# Fitting a small helical binder to a DsbA family oxidoreductase

How does a small protein grip a surface that mixes greasy side chains with exposed backbone? Nonpolar surfaces reward close packing, but any polar group buried along the way needs a hydrogen-bond partner to replace the water it loses. That is the problem posed by this site on a DsbA family oxidoreductase from Sporomusaceae.

Target sequence: MRRSLRVVFDFACPYCYLLWGYVQELRRTAPVQLEWLPWEINPDLTLAGKVLQPGASGVSQPDQLGASLGLVPSARTVLSNTHQALAALEFAKDHGQGDAWLDAVFPAHFVDGQDIGQLPVLLQLAQEIGFDVQELEAALQAGRYDQRLLDNEAYCQEHQIEWVPTVLWGQEKLLEGVISFSVFKDTLKTLF

Starting binder, 63 residues: SVEELKKELKKKANEMSKDSYEARYALMFAVNYTDNPEILLKVLKMVESGNDDPEKIREVISR

Co-folded model of the target and the binder:
Amino acid sequence: MRRSLRVVFDFACPYCYLLWGYVQELRRTAPVQLEWLPWEINPDLTLAGKVLQPGASGVSQPDQLGASLGLVPSARTVLSNTHQALAALEFAKDHGQGDAWLDAVFPAHFVDGQDIGQLPVLLQLAQEIGFDVQELEAALQAGRYDQRLLDNEAYCQEHQIEWVPTVLWGQEKLLEGVISFSVFKDTLKTLF
Amino acid sequence: SVEELKKELKKKANEMSKDSYEARYALMFAVNYTDNPEILLKVLKMVESGNDDPEKIREVISR
Repeated sequence: MRRSLRVVFDFACPYCYLLWGYVQELRRTAPVQLEWLPWEINPDLTLAGKVLQPGASGVSQPDQLGASLGLVPSARTVLSNTHQALAALEFAKDHGQGDAWLDAVFPAHFVDGQDIGQLPVLLQLAQEIGFDVQELEAALQAGRYDQRLLDNEAYCQEHQIEWVPTVLWGQEKLLEGVISFSVFKDTLKTLF
Repeated sequence: SVEELKKELKKKANEMSKDSYEARYALMFAVNYTDNPEILLKVLKMVESGNDDPEKIREVISR
């Protein structure tokens, strides 16, 4: 029986961006199949988000973990509300395009400094990767995926998930929070 | 032991307020990447005394 690898995440989390980068690196040499489960970690953040202060020393630890892979989470300039970006991931999954959405949104936010809380930004990314933009906009405005986001949060509460990212193997928590590339890679080797 | 110190520190990180995001993740960084028991003990004592300044925590871990 094939076991499933899943990652509980939010687009706002720099350590989740690192984990996404680790998956991209491993995929250069082997298939890595996993599902990303949304958990909105800043639900009280307004749609305007928060402008991030440059040069804060607190951002250096994610950069240290990402350095060997060229990942620089501190380069982003805004902390975005992520509700609609996460809802759009669920839309993308229904169209077999979940990975494409992750690959568009994570760099847009962490490399290009785009505010992924803004609907025009999300629709532009969707257009660039070939989504049906009108369908996506209608789904987001109607809240079509909001119940699925709530169901994902309920799953996380039921399984006592307290950190993003959290790496799951089946229902077992393997890794959580601050994860390096070497630890992630070595952990996956013990599974396969 | 290092294992016991990491367990206590992870427990403290889980108990911290979400408003202390940077401090919480700095503690978890120590849990995952620091095997020096003197550093782990210093960080644990710092947190037990109510000091959750993420810059000070990161300075201790970076030694």

Every structure and outcome here is a computational prediction, and nothing comes from an assay. Each round mutates the best design so far, called the reference, and is compared against it.

## The second helix and its neighbors

Problem: In round 1, binder Tyr25, on the second helix, packs against target Tyr15, Trp163 and Gly177 and hydrogen-bonds to the Val164 backbone. Nearby, binder Asn32 bonds to the backbone of target Val178. True or false: Y25W with N32D weakens predicted binding.

Solution: True, it is predicted to weaken, and the reference stays. No reliable binding arrangement emerges. Aspartate lacks asparagine's hydrogen-bond donor and tryptophan needs more room, so either could be responsible.

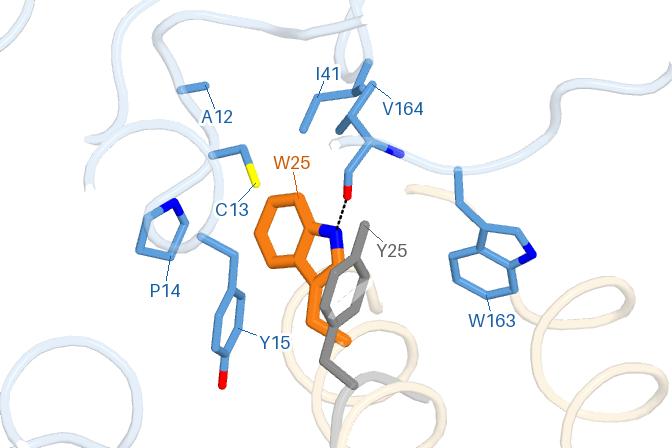
Y25W near target Tyr15, Trp163 and Val164, with the old side chain gray, the new one orange and target residues blue. Dashes in these pictures mark polar contacts in a single prediction; the discussion ignores those that don't recur across predictions.

Problem: In round 2, binder Ile61, on the fourth helix, only grazes target Gln61. Should I61E raise or lower binding?

Solution: Raise it, most likely, and I61E is carried forward. Glu61 hydrogen-bonds to target Gln61, while binder Lys18 gains contact with target Glu162. A carboxylate probably suits the glutamine's amide better than a hydrocarbon does.

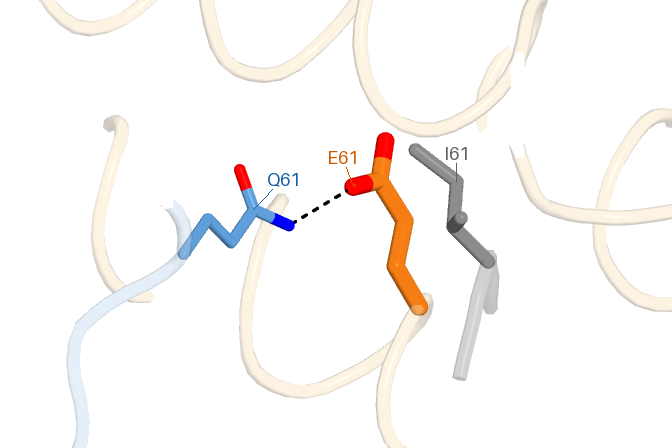
I61E beside target Gln61.

Problem: In round 3, binder Arg24 packs against target Trp163 and bonds to the Glu162 backbone, while binder Ala26 brushes target Gln61. How do R24Q and A26R together change binding?

Solution: They erode predicted binding sharply and are dropped, with no convincing complex to inspect. Glutamine may fall short of arginine's contacts, or the large Arg26 may crowd its surroundings.

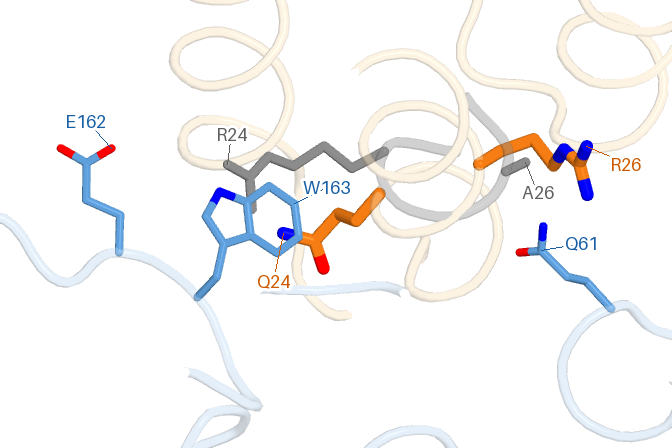
R24Q and A26R with target Gln61, Glu162 and Trp163.

Problem: In round 4, binder Phe29 rests on target Gln61 and Leu65, and binder Arg58 also leans on Gln61. True or false: F29Y with R58E makes a weaker binder.

Solution: False, the modelled binding strengthens, and both mutations join the reference. Tyr29 keeps the old contacts and reaches target Val178. Glu58 lies along target Val59, Ser60 and Gln61, bonding to the Ser60 side chain and the backbone of Ser60 and Gln61. Glutamate can accept hydrogen bonds from backbone NH groups, a plausible advantage, though the credit belongs to the pair.

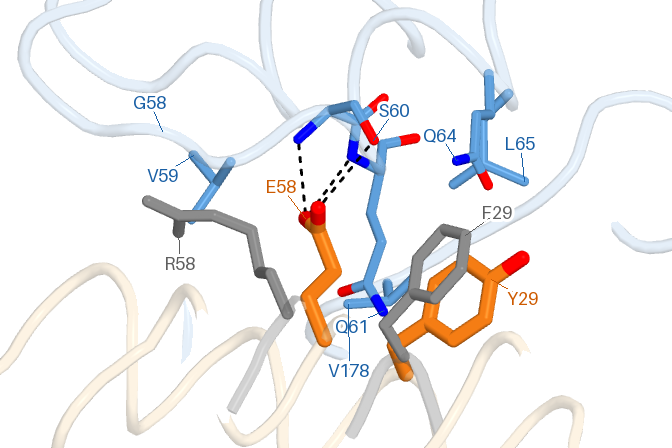
F29Y and R58E with target Val59, Ser60, Gln61, Leu65 and Val178.

## Around target Trp163 and Val59

Problem: In round 5, binder Glu22 touches target Val59, and binder Arg24 lies against target Trp163. Would E22D with R24Y raise or lower binding?

Solution: Lower it greatly, by prediction, so neither is kept. The binder's placement becomes uncertain. Aspartate shortens the reach at 22, and tyrosine replaces a flexible cation suited to an indole ring, so either could matter.

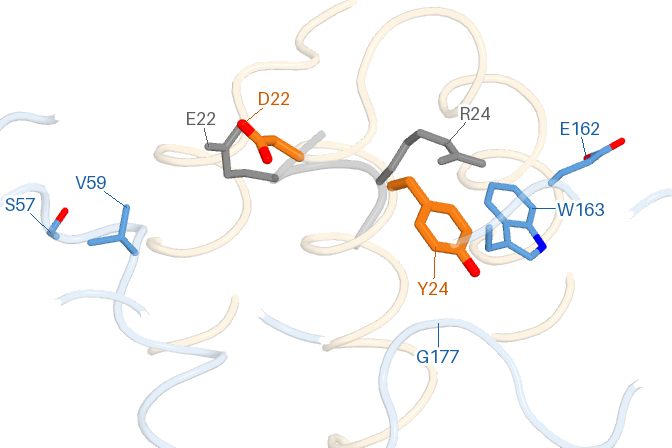
E22D and R24Y near target Val59, Glu162 and Trp163.

Problem: In round 6, binder Asn14, on the first helix, hydrogen-bonds to target Glu162 and Trp163, while binder Glu22 still touches Val59. What do N14L and E22Q do to binding?

Solution: Computed binding falls steeply, and the reference holds. Leu14 packs on the same residues but cannot make the hydrogen bonds, and Gln22 has no lasting target contact. Binder Pro54 and Glu55 also lose hold of target Val59 and Gly58. Trading polar bonds for packing may be costly here, but neither mutation is tested alone.

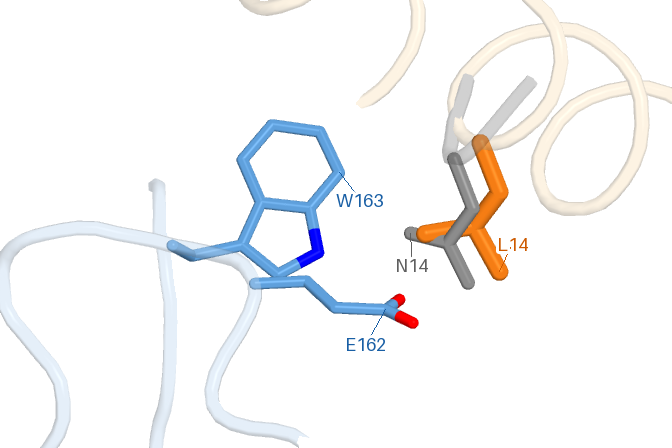
N14L beside target Glu162 and Trp163.

Problem: In round 7, binder Tyr25 sits among target Tyr15, Trp163, Gly177 and Val178, bonded to the Val164 backbone. Binder Glu55 touches target Gly58. True or false: Y25W with E55T weakens binding.

Solution: False; predicted binding barely shifts, and the reference is unchanged. Trp25 keeps the backbone bond, presumably through its ring NH, and reaches target Cys13, Pro14 and Ile41. Thr55 loses the target, and the salt bridge from binder Lys10 to target Glu176 disappears, so gains and losses may cancel. Tryptophan's fit here casts suspicion on N32D in round 1, although the background differs.

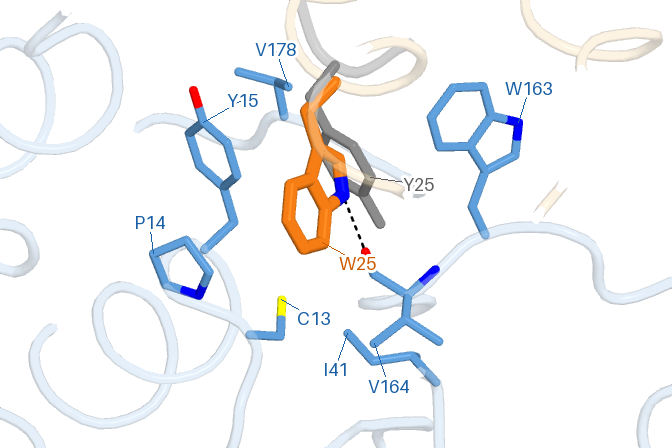
Y25W among target Cys13, Pro14, Tyr15, Ile41, Trp163 and Val164.

Problem: In round 8, binder Lys18, in a loop, only skims target Trp39 and Glu162. Should K18M raise or lower binding?

Solution: Lower it, most likely, and lysine stays. Met18 finds target Ile41, but the binder's contacts with target Gly58 and Val59 slip away. Losing a positive charge near Glu162 may outweigh the new packing.

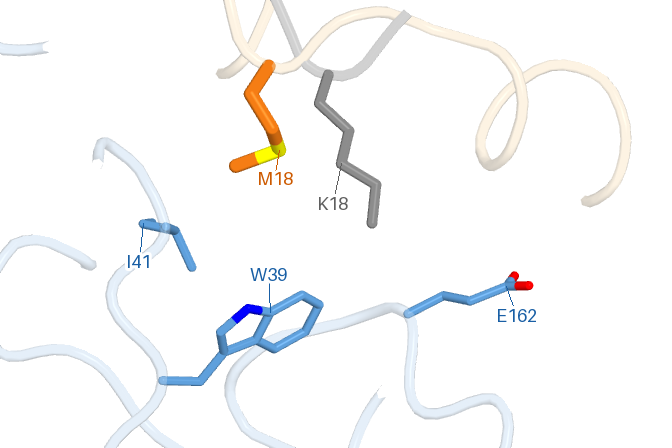
K18M near target Trp39, Ile41 and Glu162.

## The central helix and the body of the binder

Problem: In round 9, binder Tyr25 holds its bond to the target Val164 backbone, and binder Tyr29 covers target Gln61, Leu65 and Val178. How do Y25F and Y29N change binding?

Solution: They severely erode predicted binding and are discarded. No trustworthy complex forms. Phenylalanine lacks the donor that tyrosine and tryptophan both offer at 25, while asparagine gives up the broad ring at 29. Both losses could contribute.

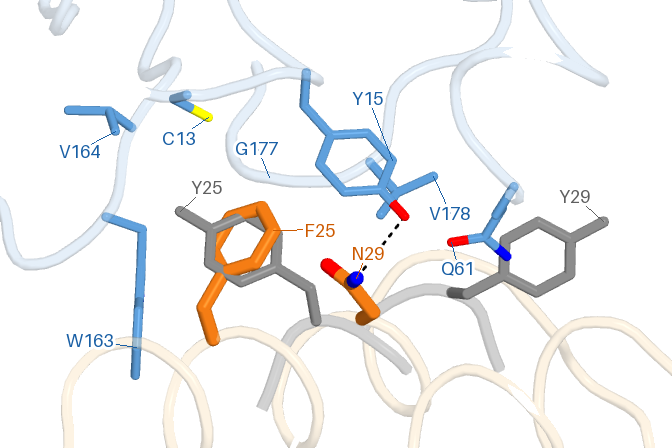
Y25F and Y29N with target Tyr15, Gln61, Trp163, Val164 and Val178.

Problem: In round 10, binder Ala26 makes only glancing contact with target Gln61. True or false: A26Q alone weakens binding.

Solution: True, the predicted loss is large, and alanine stays. The binder finds no dependable position. Together with round 3, this suggests that 26 has little room for a long side chain, and that A26R could explain that earlier loss without R24Q.

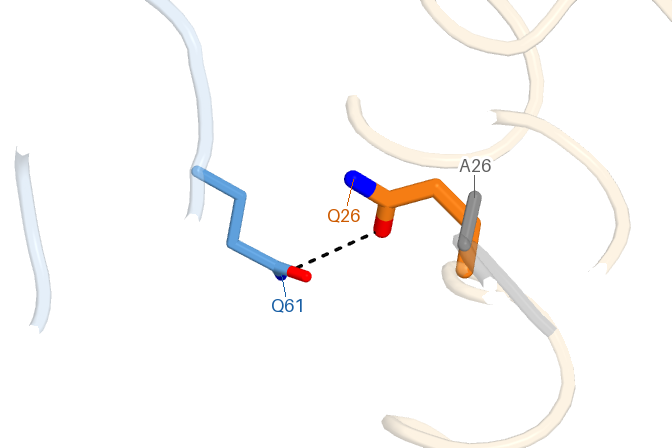
A26Q beside target Gln61.

Problem: In round 11, binder Val43, on the third helix, has no persistent contact with the target. Would V43L raise or lower binding?

Solution: Lower it a great deal, according to the prediction, so valine remains. Leu43 also stays clear of the target, and binder Tyr25 adds packing on target Val164. These contacts do not explain the drop; disturbed packing within the binder is one possibility.

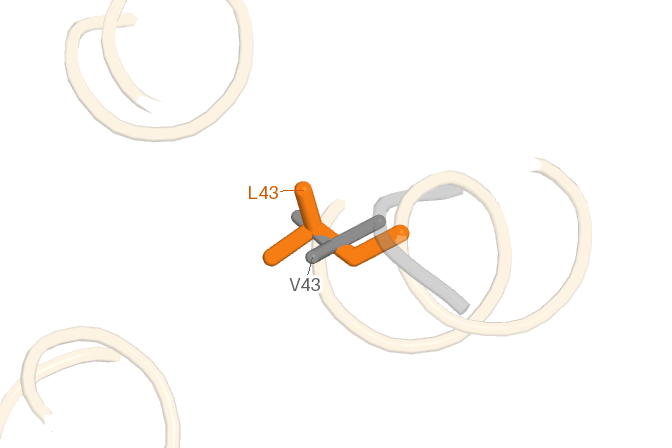
V43L, with no target residue close enough to be drawn.

## The faces toward target Ser60 and Leu65

Problem: In round 12, binder Glu58 runs along target Val59 to Gln61, hydrogen-bonded to Ser60 and the neighboring backbone. What does E58Y do to binding?

Solution: It cuts modelled binding heavily and is set aside. Tyr58 hardly meets Val59 and Gln61, the hydrogen bonds vanish, and binder Glu61 loses its bond to target Gln61 too. This single mutation suggests that the polar patch prefers a carboxylate to a bulky ring.

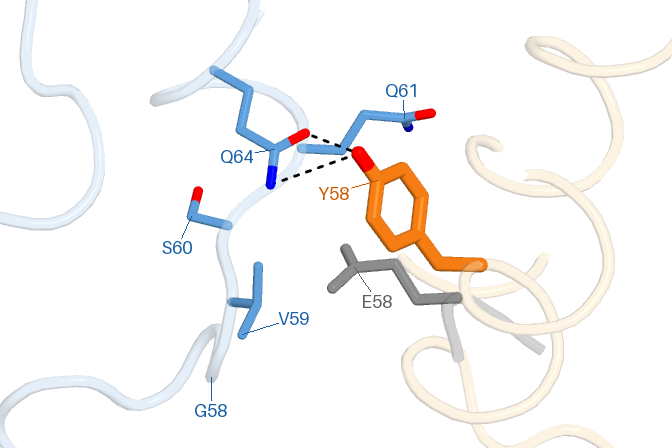
E58Y near target Val59, Ser60 and Gln61.

Problem: In round 13, binder Tyr33 packs on target Val178 and Ser180 and bonds to their backbone, while binder Lys6 makes no regular target contact. True or false: K6Q with Y33I makes a weaker binder.

Solution: False, it is predicted to bind more strongly and becomes the reference. Ile33 gives up the hydrogen bonds and nestles against target Leu65 and Val178. Binder Met28 gains target Glu176 and Val178, and binder Tyr29 now bonds to target Gln64. A compact hydrophobe may let the helix settle better, though Gln6, still off the interface, could contribute indirectly.

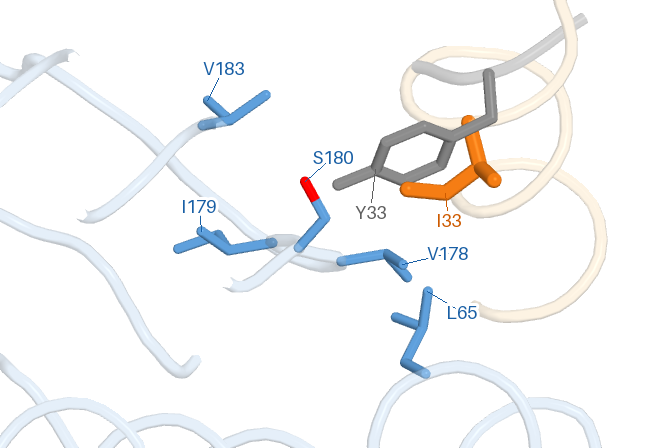
Y33I with target Leu65, Val178 and Ser180.

Problem: In round 14, binder Tyr29 packs on target Gln61, Leu65 and Val178 and bonds to Gln64. Binder Val43 remains away from the target. Should Y29F with V43A raise or lower binding?

Solution: Lower it substantially, most likely, and both are dropped. Phe29 keeps the packing but loses the Gln64 bond, and Ala43 makes no stable target contact. The missing hydroxyl may matter, but round 11 shows that a change at 43 can be costly by itself.

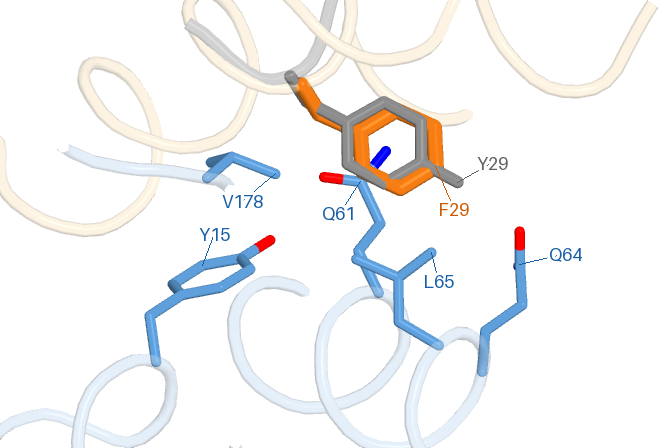
Y29F with target Gln61, Gln64, Leu65 and Val178.

## Target Glu162 and Trp163

Problem: In round 15, binder Ala13 and Arg24 both pack against target Trp163, and Arg24 also bonds to the Glu162 backbone. How do A13M and R24I change binding?

Solution: They erode predicted binding, leaving the reference in place. Met13 loses the target, and Ile24 keeps the packing without the bond. Binder Lys10 and Asn14 also lose their links to target Glu176 and Trp163, hinting that the larger methionine displaces the first helix. Every replacement of Arg24 has fared poorly, but always alongside another mutation.

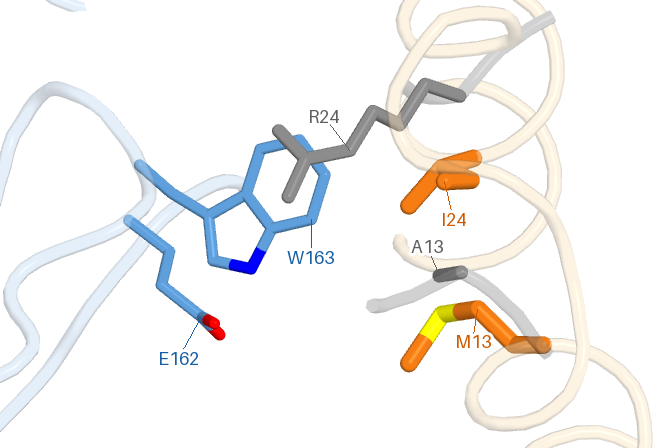
A13M and R24I beside target Glu162 and Trp163.

## What this target wants

The best design comes from round 13 and carries K6Q, F29Y, Y33I, R58E and I61E. It is predicted to bind far better than the starting binder, with a confidently modelled interface.

Final binder: SVEELQKELKKKANEMSKDSYEARYALMYAVNITDNPEILLKVLKMVESGNDDPEKIEEVESR

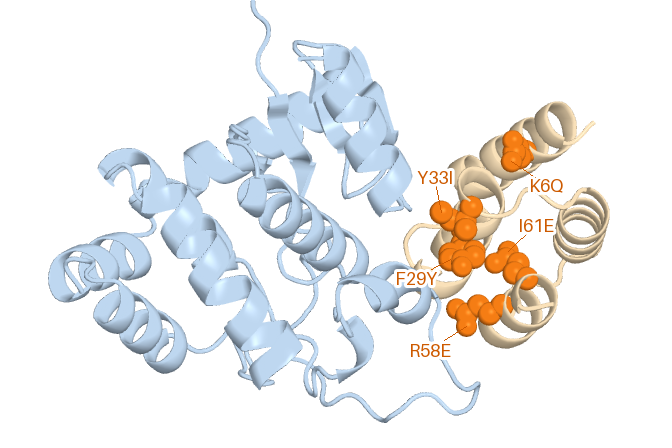
The whole final complex, with the target pale blue, the binder pale orange and side chains that differ from the start as orange spheres.

The predictions favor surrounding target Trp163 with binder Ala13, Asn14, Arg24, Tyr25 and Met28, combining close packing with hydrogen bonds. Position 25 appears to need an aromatic that can donate a bond to the target Val164 backbone: tyrosine, or possibly tryptophan. Binder Asn32 bonds to the backbone of target Glu176 and Val178, and binder Lys10 pairs with Glu176.

Target Leu65 and Val178 seem best served by tyrosine at binder position 29, which also reaches target Gln64, and a compact hydrophobe at 33. Around target Ser60 and Gln61, the predictions favor glutamates at binder positions 58 and 61, although Glu58 retains only its packing on Gln61 in the final model.

They disfavor a long side chain at binder position 26, a bulky ring at 58, methionine in place of Lys18, and changes to Val43, even though it sits off the interface. Less certainly, since the mutations come in pairs, they argue against removing the hydrogen-bond donors at 14, 24, 25 and 32.